Designing a minibinder for a head decoration protein

The target is the head decoration protein from Deferribacterales.

Target sequence: MATVNGIIGHQTVTDKSVIDDRHPAVIRFKQFKADNGTIPAGEIVALDANGYVVSYDPASAATEATPVGVCIMDTDTSKDTIGNVVVHGTVIGKNLLTNGTASKPEETAALEANTLIWSF

Starting binder sequence: QKLEIPNSRAFSESMTALEFQVHAQVSLEYGKKNGVTRLTSAEFMRVYAENRDEIERRVRAIRAAN

Structure prediction before any mutation:
Amino acid sequence: MATVNGIIGHQTVTDKSVIDDRHPAVIRFKQFKADNGTIPAGEIVALDANGYVVSYDPASAATEATPVGVCIMDTDTSKDTIGNVVVHGTVIGKNLLTNGTASKPEETAALEANTLIWSF
Amino acid sequence: QKLEIPNSRAFSESMTALEFQVHAQVSLEYGKKNGVTRLTSAEFMRVYAENRDEIERRVRAIRAAN
Repeated sequence: MATVNGIIGHQTVTDKSVIDDRHPAVIRFKQFKADNGTIPAGEIVALDANGYVVSYDPASAATEATPVGVCIMDTDTSKDTIGNVVVHGTVIGKNLLTNGTASKPEETAALEANTLIWSF
Repeated sequence: QKLEIPNSRAFSESMTALEFQVHAQVSLEYGKKNGVTRLTSAEFMRVYAENRDEIERRVRAIRAAN
């Protein structure tokens, strides 16, 4: 059997679902910051100064305080720097994370205010 | 439990996001049943082919519930 061309790495599936699809979701490949730990499924993400995906940091004075999407699969950035990010649609609000812990209402509101994603 | 799957544009951009999520979840169940923690591209596509009806059924059920 021939190997499928276009494999750009791996990602990890857990029991956690991110998409609820009340509005169909759009996923995009994004370049993650290398050697930046594991970004978990459900993590609200932003861009660093170089345009690489990092965890959303509401305390930042820079671009990391502006959500751009939600990470859909656990992405170990020491192994893989390409991951899938939800950029539009509806997600499961109780499964959203900020820096690895359940997102607070204001963090969910920041996601909704800065993207075309709504959480339910 | 975790399952490592391949990441490729052909997988993630050729189907709806929900279909991709459900395919991944069905693959995790396959991994749990068979003691597998990583799928090759061929295995990932075989899980899809063998479970297409169930994946479609779950997708329809999720959309109907929402």

All structures and binding changes here come from a computational model, and none is measured.

The first variant changes L to I at position 18, in the binder's second helix, where leucine rests against the target's I19 and D21. The mutation is predicted to improve binding, and the variant becomes the incumbent, the design on which further mutations are made. Isoleucine touches the same residues, so the contacts leave the gain unexplained; its branched shape may fit better.

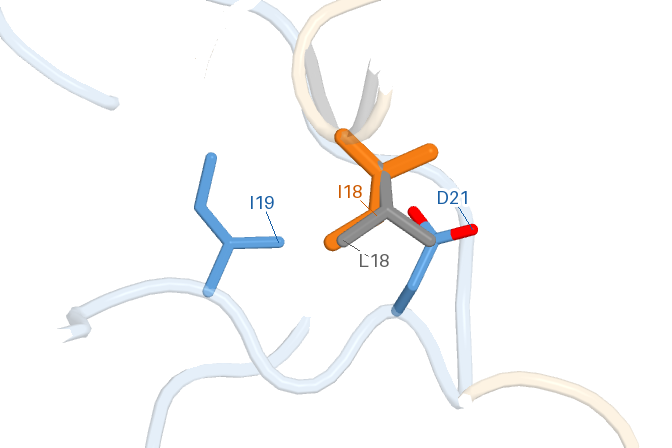
L to I at position 18, with the old side chain gray, the new one orange, and target residues I19 and D21 blue. The close-ups each come from a single predicted structure, whose polar contacts are dashed; only those that persist from model to model count as bonds in the text.

The next variant combines I to N at position 18 with Q to V at position 21. The isoleucine touches target I19 and D21; the glutamine touches target S17 and I19 and hydrogen-bonds to the backbone of V18 and I19. Predicted affinity is far lower, and the incumbent stays. Asparagine now bonds to the target backbone at A25 and I27, while valine meets target I27, M73 and N84. The helix appears to shift as its anchors go, though neither mutation can be blamed alone.

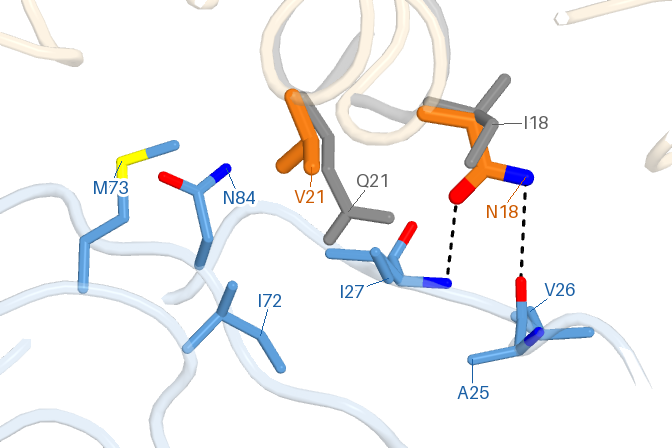
I to N at position 18 and Q to V at position 21 near target A25, I27, M73 and N84, with the old binder overlaid on the new pose.

I to E at position 5 alters the binder's strand, where isoleucine pairs its backbone with target Q11 and lies against Q11 and V13. This variant ranks far worse and is dropped. The model cannot place it reliably, plausibly because a charge is costly where a hydrophobic side chain was sheltered.

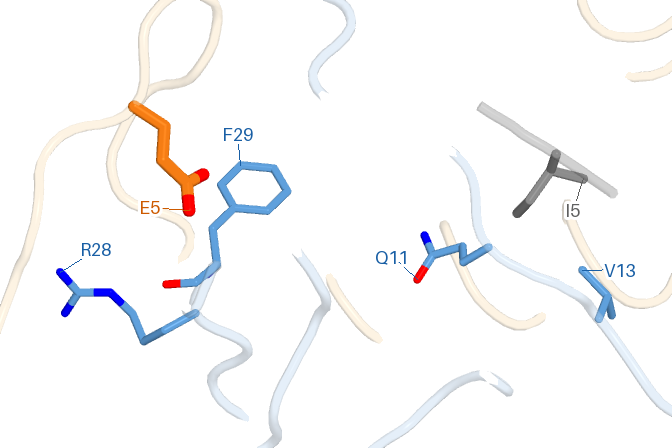
I to E at position 5, overlaid on the earlier pose beside target Q11 and V13.

A to I at position 17 enlarges a second-helix residue that touches target A25 and I27. Predicted affinity is about the same, so alanine stays. Isoleucine also reaches target I19, while binder N7 loses touch with target F29. There seems to be room here, but little reward for filling it.

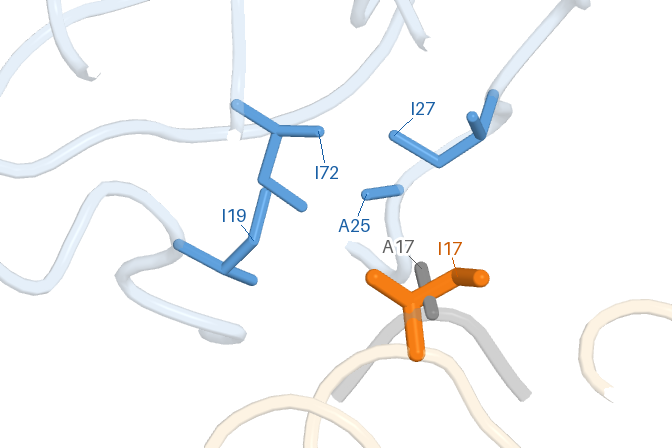
A to I at position 17, with target I19, A25 and I27.

L to M at position 3 changes a strand residue whose backbone pairs with target V13. By the model, the variant is far less likely to bind, and leucine is retained. No dependable bound arrangement emerges. Methionine could make the same backbone bond, so that contact does not explain the result.

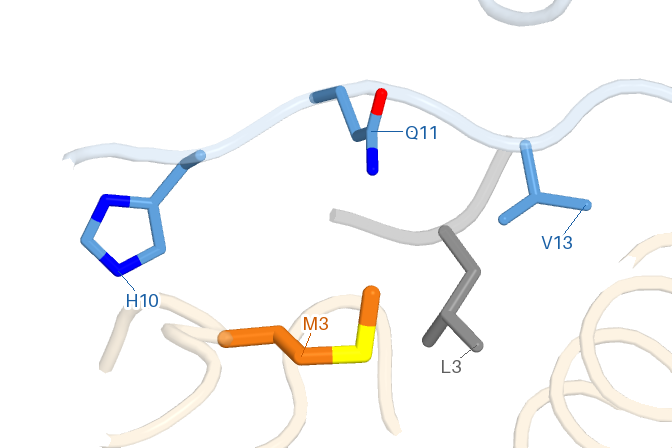
L to M at position 3, overlaid on the earlier pose near target H10, Q11 and V13.

A to R at position 24 comes with L to I at position 28, both in the second helix. Both original residues touch target V13, and the leucine also meets T14 and D15. The pair ranks far worse and is discarded. The binder's placement becomes uncertain; arginine may crowd a space suited to alanine, but its effect is not isolated.

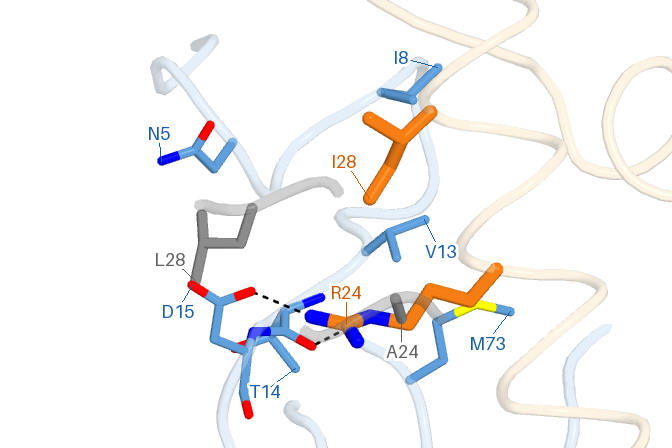
A to R at position 24 and L to I at position 28, with target V13, T14 and D15.

E to D at position 4 shortens a strand residue that touches target H10 and lies near the like charge of target D80. The ranking is essentially unchanged, and glutamate stays. Aspartate hydrogen-bonds to target T12 instead, apparently an even trade.

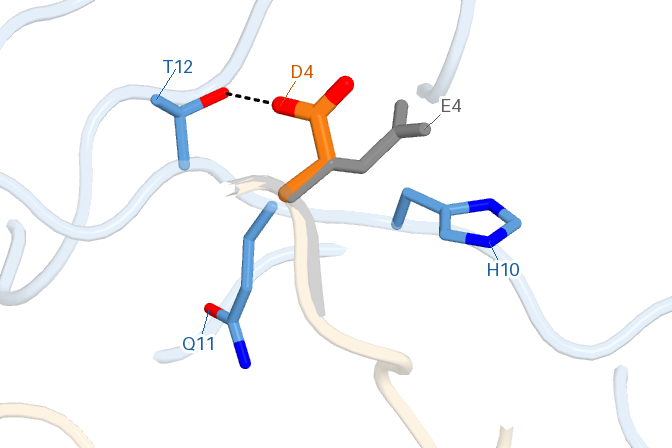
E to D at position 4, with target H10, Q11 and T12.

I to R at position 18 replaces the side chain lying against target I19 and D21. The mutation is predicted to impair binding severely and is not kept. Arginine retains both contacts, adding a salt bridge to D21 and a bond to the I19 backbone. However, binder Q21 loses its hold on target S17 and V18. Disturbing that neighbour may cost more than an attractive charge pair returns.

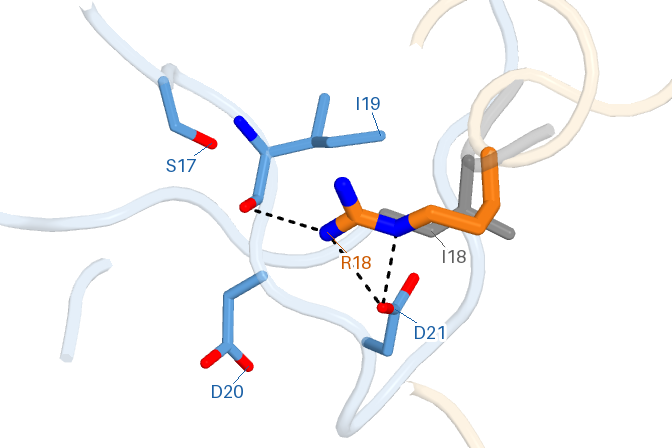
I to R at position 18, with target S17, I19, D20 and D21.

S to L at position 41 affects the third helix, where serine touches target I7. The modelled interface improves, making this variant the incumbent. Leucine reaches target V4 as well as I7, and binder M45 and S12 gain contacts with target V4 and F29, respectively. A larger nonpolar side chain probably covers the hydrophobic residues near the target's N terminus better.

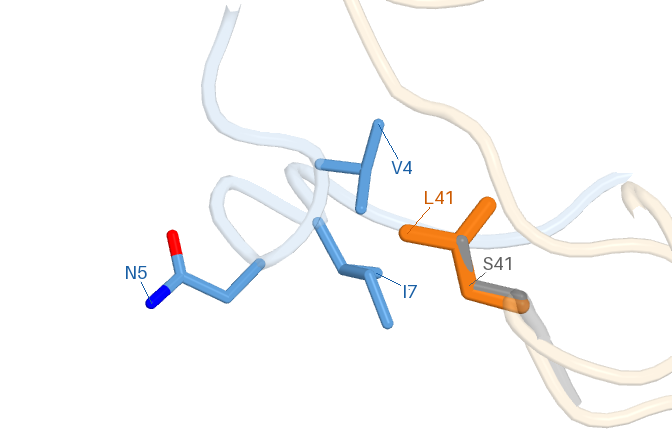
S to L at position 41, with target V4, N5 and I7.

M to E at position 45 puts a charge where that third-helix methionine meets target V4. Predicted binding holds roughly level, and methionine remains. Glutamate makes no consistent target contact, suggesting that the methionine contact contributes little.

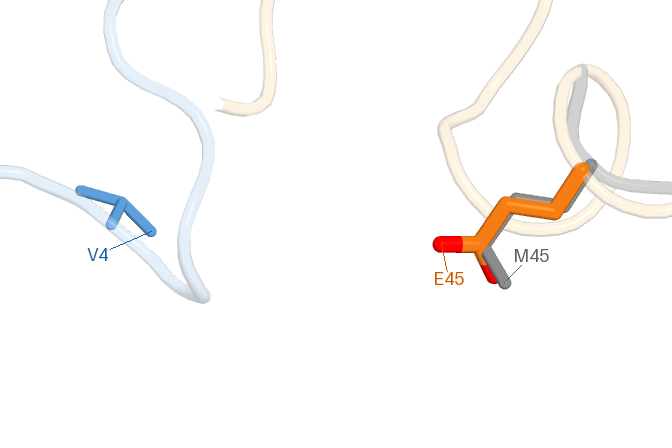
M to E at position 45, with target V4.

S to M at position 12 is paired with A to S at position 65. The serine, in the first helix, touches target F29; the alanine, in the third, has no regular partner on the target. Predicted affinity is higher, and both mutations enter the incumbent. Methionine spans target I27 and F29, and binder F20 gains target I72, while position 65 still makes no lasting contact. Better hydrophobic coverage is a plausible reason, although neither mutation is tested alone.

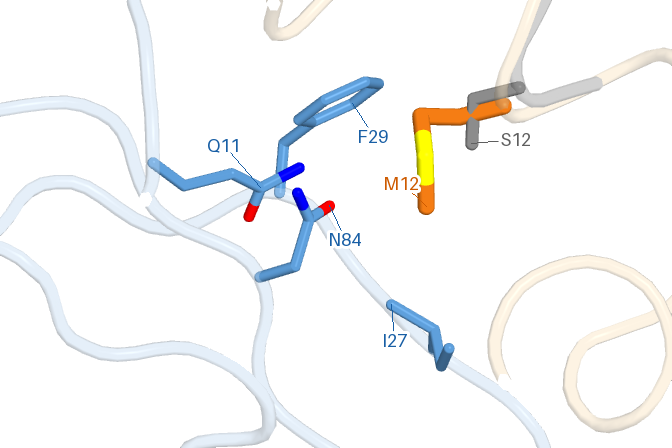
S to M at position 12, with target I27 and F29.

I to T at position 5 accompanies Q to L at position 25. The strand isoleucine lies against target Q11 and V13, and the second-helix glutamine bonds to the backbone of target T14. The variant ranks far worse and is set aside. The model finds no trustworthy placement for it. Threonine is more polar than isoleucine, and a leucine side chain cannot hydrogen-bond, so either change could be responsible.

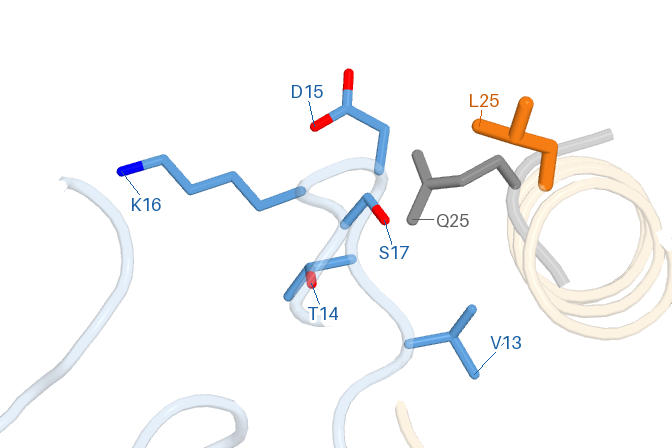
Q to L at position 25, with target T14, D15 and K16.

I to R at position 18 now appears with F to V at position 20. The isoleucine contacts target I19 and D21, and the phenylalanine, on the same helix, covers target I72 and M73. Binding is far less likely, by the model, and neither mutation is kept. The bound structure is uncertain. Since arginine alone already ranks far worse, this says little about valine.

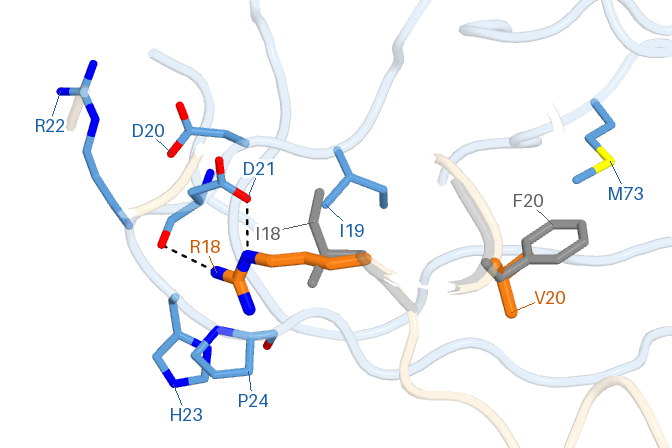
I to R at position 18 and F to V at position 20, with target I19, D21 and M73.

I to V at position 5 joins R to I at position 9. The strand isoleucine touches target Q11 and V13, and the first-helix arginine touches target F29. The variant ranks about level with the incumbent, which stays. Valine preserves the strand contacts, while the new isoleucine meets target I8 and F29 and pairs its backbone with G6; binder N7 and F20 lose some packing. Set beside glutamate and threonine, valine suggests that position 5 prefers a nonpolar residue, though accompanying mutations blur the comparison.

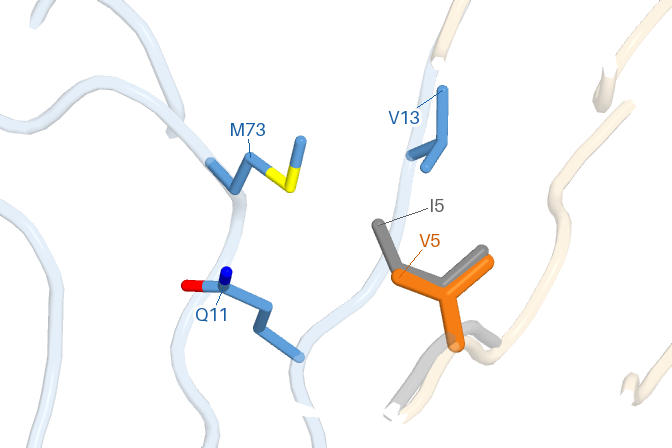
I to V at position 5, with target Q11, V13 and M73.

K to R at position 2 changes a loop residue that touches target T12 and T14 and forms a salt bridge with D74. Predicted affinity hardly moves, and lysine stays. Arginine makes the same contacts, so either long, positive side chain seems to serve.

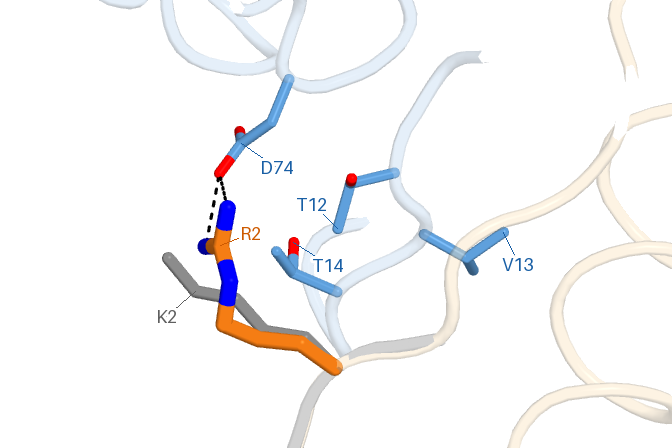
K to R at position 2, with target T12, T14 and D74.

E to D at position 4 is tried on the current incumbent, whose glutamate touches target H10. Again the ranking is about the same, and glutamate remains. Aspartate bonds to target T12 while binder R38 picks up H10, which may balance the exchange.

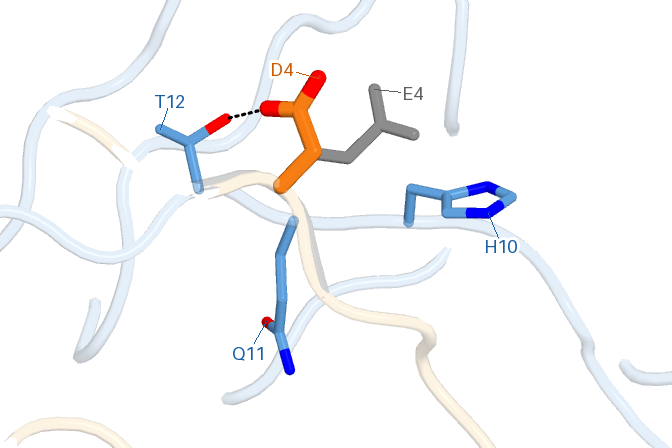
E to D at position 4, beside target H10, Q11 and T12.

N to K at position 66 alters the binder's C-terminal residue, which bonds to the backbone of target D20 and touches R22. The modelled interface is about as good as before, and the mutation is not adopted. Lysine keeps both interactions and leans against D20 without forming a salt bridge; a contact at a mobile chain end may add little.

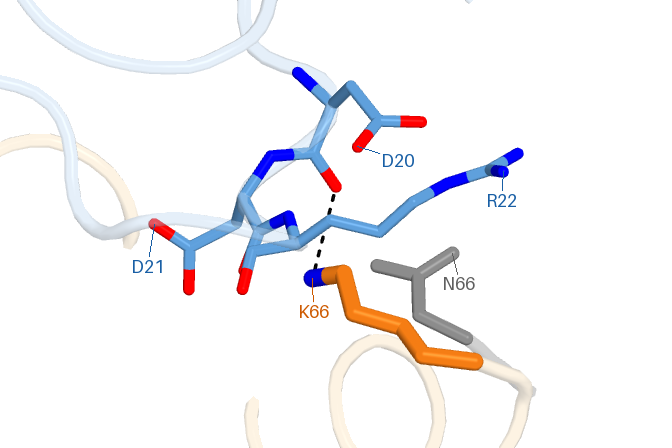
N to K at position 66, with target D20, D21 and R22.

The best design overall carries L to I at position 18, S to L at position 41, S to M at position 12 and A to S at position 65. It ranks far better than the start, and its interface is predicted with confidence.

Final binder sequence: QKLEIPNSRAFMESMTAIEFQVHAQVSLEYGKKNGVTRLTLAEFMRVYAENRDEIERRVRAIRASN

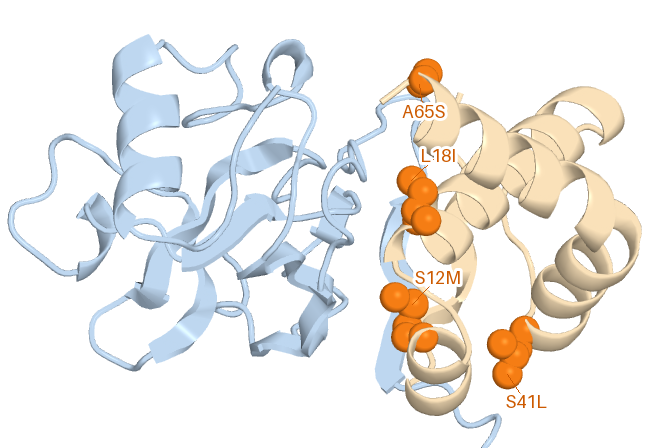
The final complex, with the target pale blue, the binder pale orange and side chains that differ from the start as orange spheres.

The predictions favor a binder strand whose L3, I5 and N7 pair with the target backbone between I8 and V13, with leucine retained at position 3 and isoleucine or valine at position 5. Along the second helix, the favored design has isoleucine at position 18 against target I19, binder F20 over target I72 and M73, binder A24 and L28 against target V13, and glutamines at positions 21 and 25 bonding to the target backbone. Leucine at position 41 extends the hydrophobic contact near target I7, and methionine at position 12 may do likewise at target I27 and F29.

The model is largely indifferent to the substitutions tried at positions 2, 4, 17, 45 and 66. It strongly disfavors methionine at position 3, glutamate at position 5 and arginine at position 18, even when that arginine forms a salt bridge. Bulk at position 24 and loss of either backbone-binding glutamine also look best avoided, though that evidence comes only from paired mutations.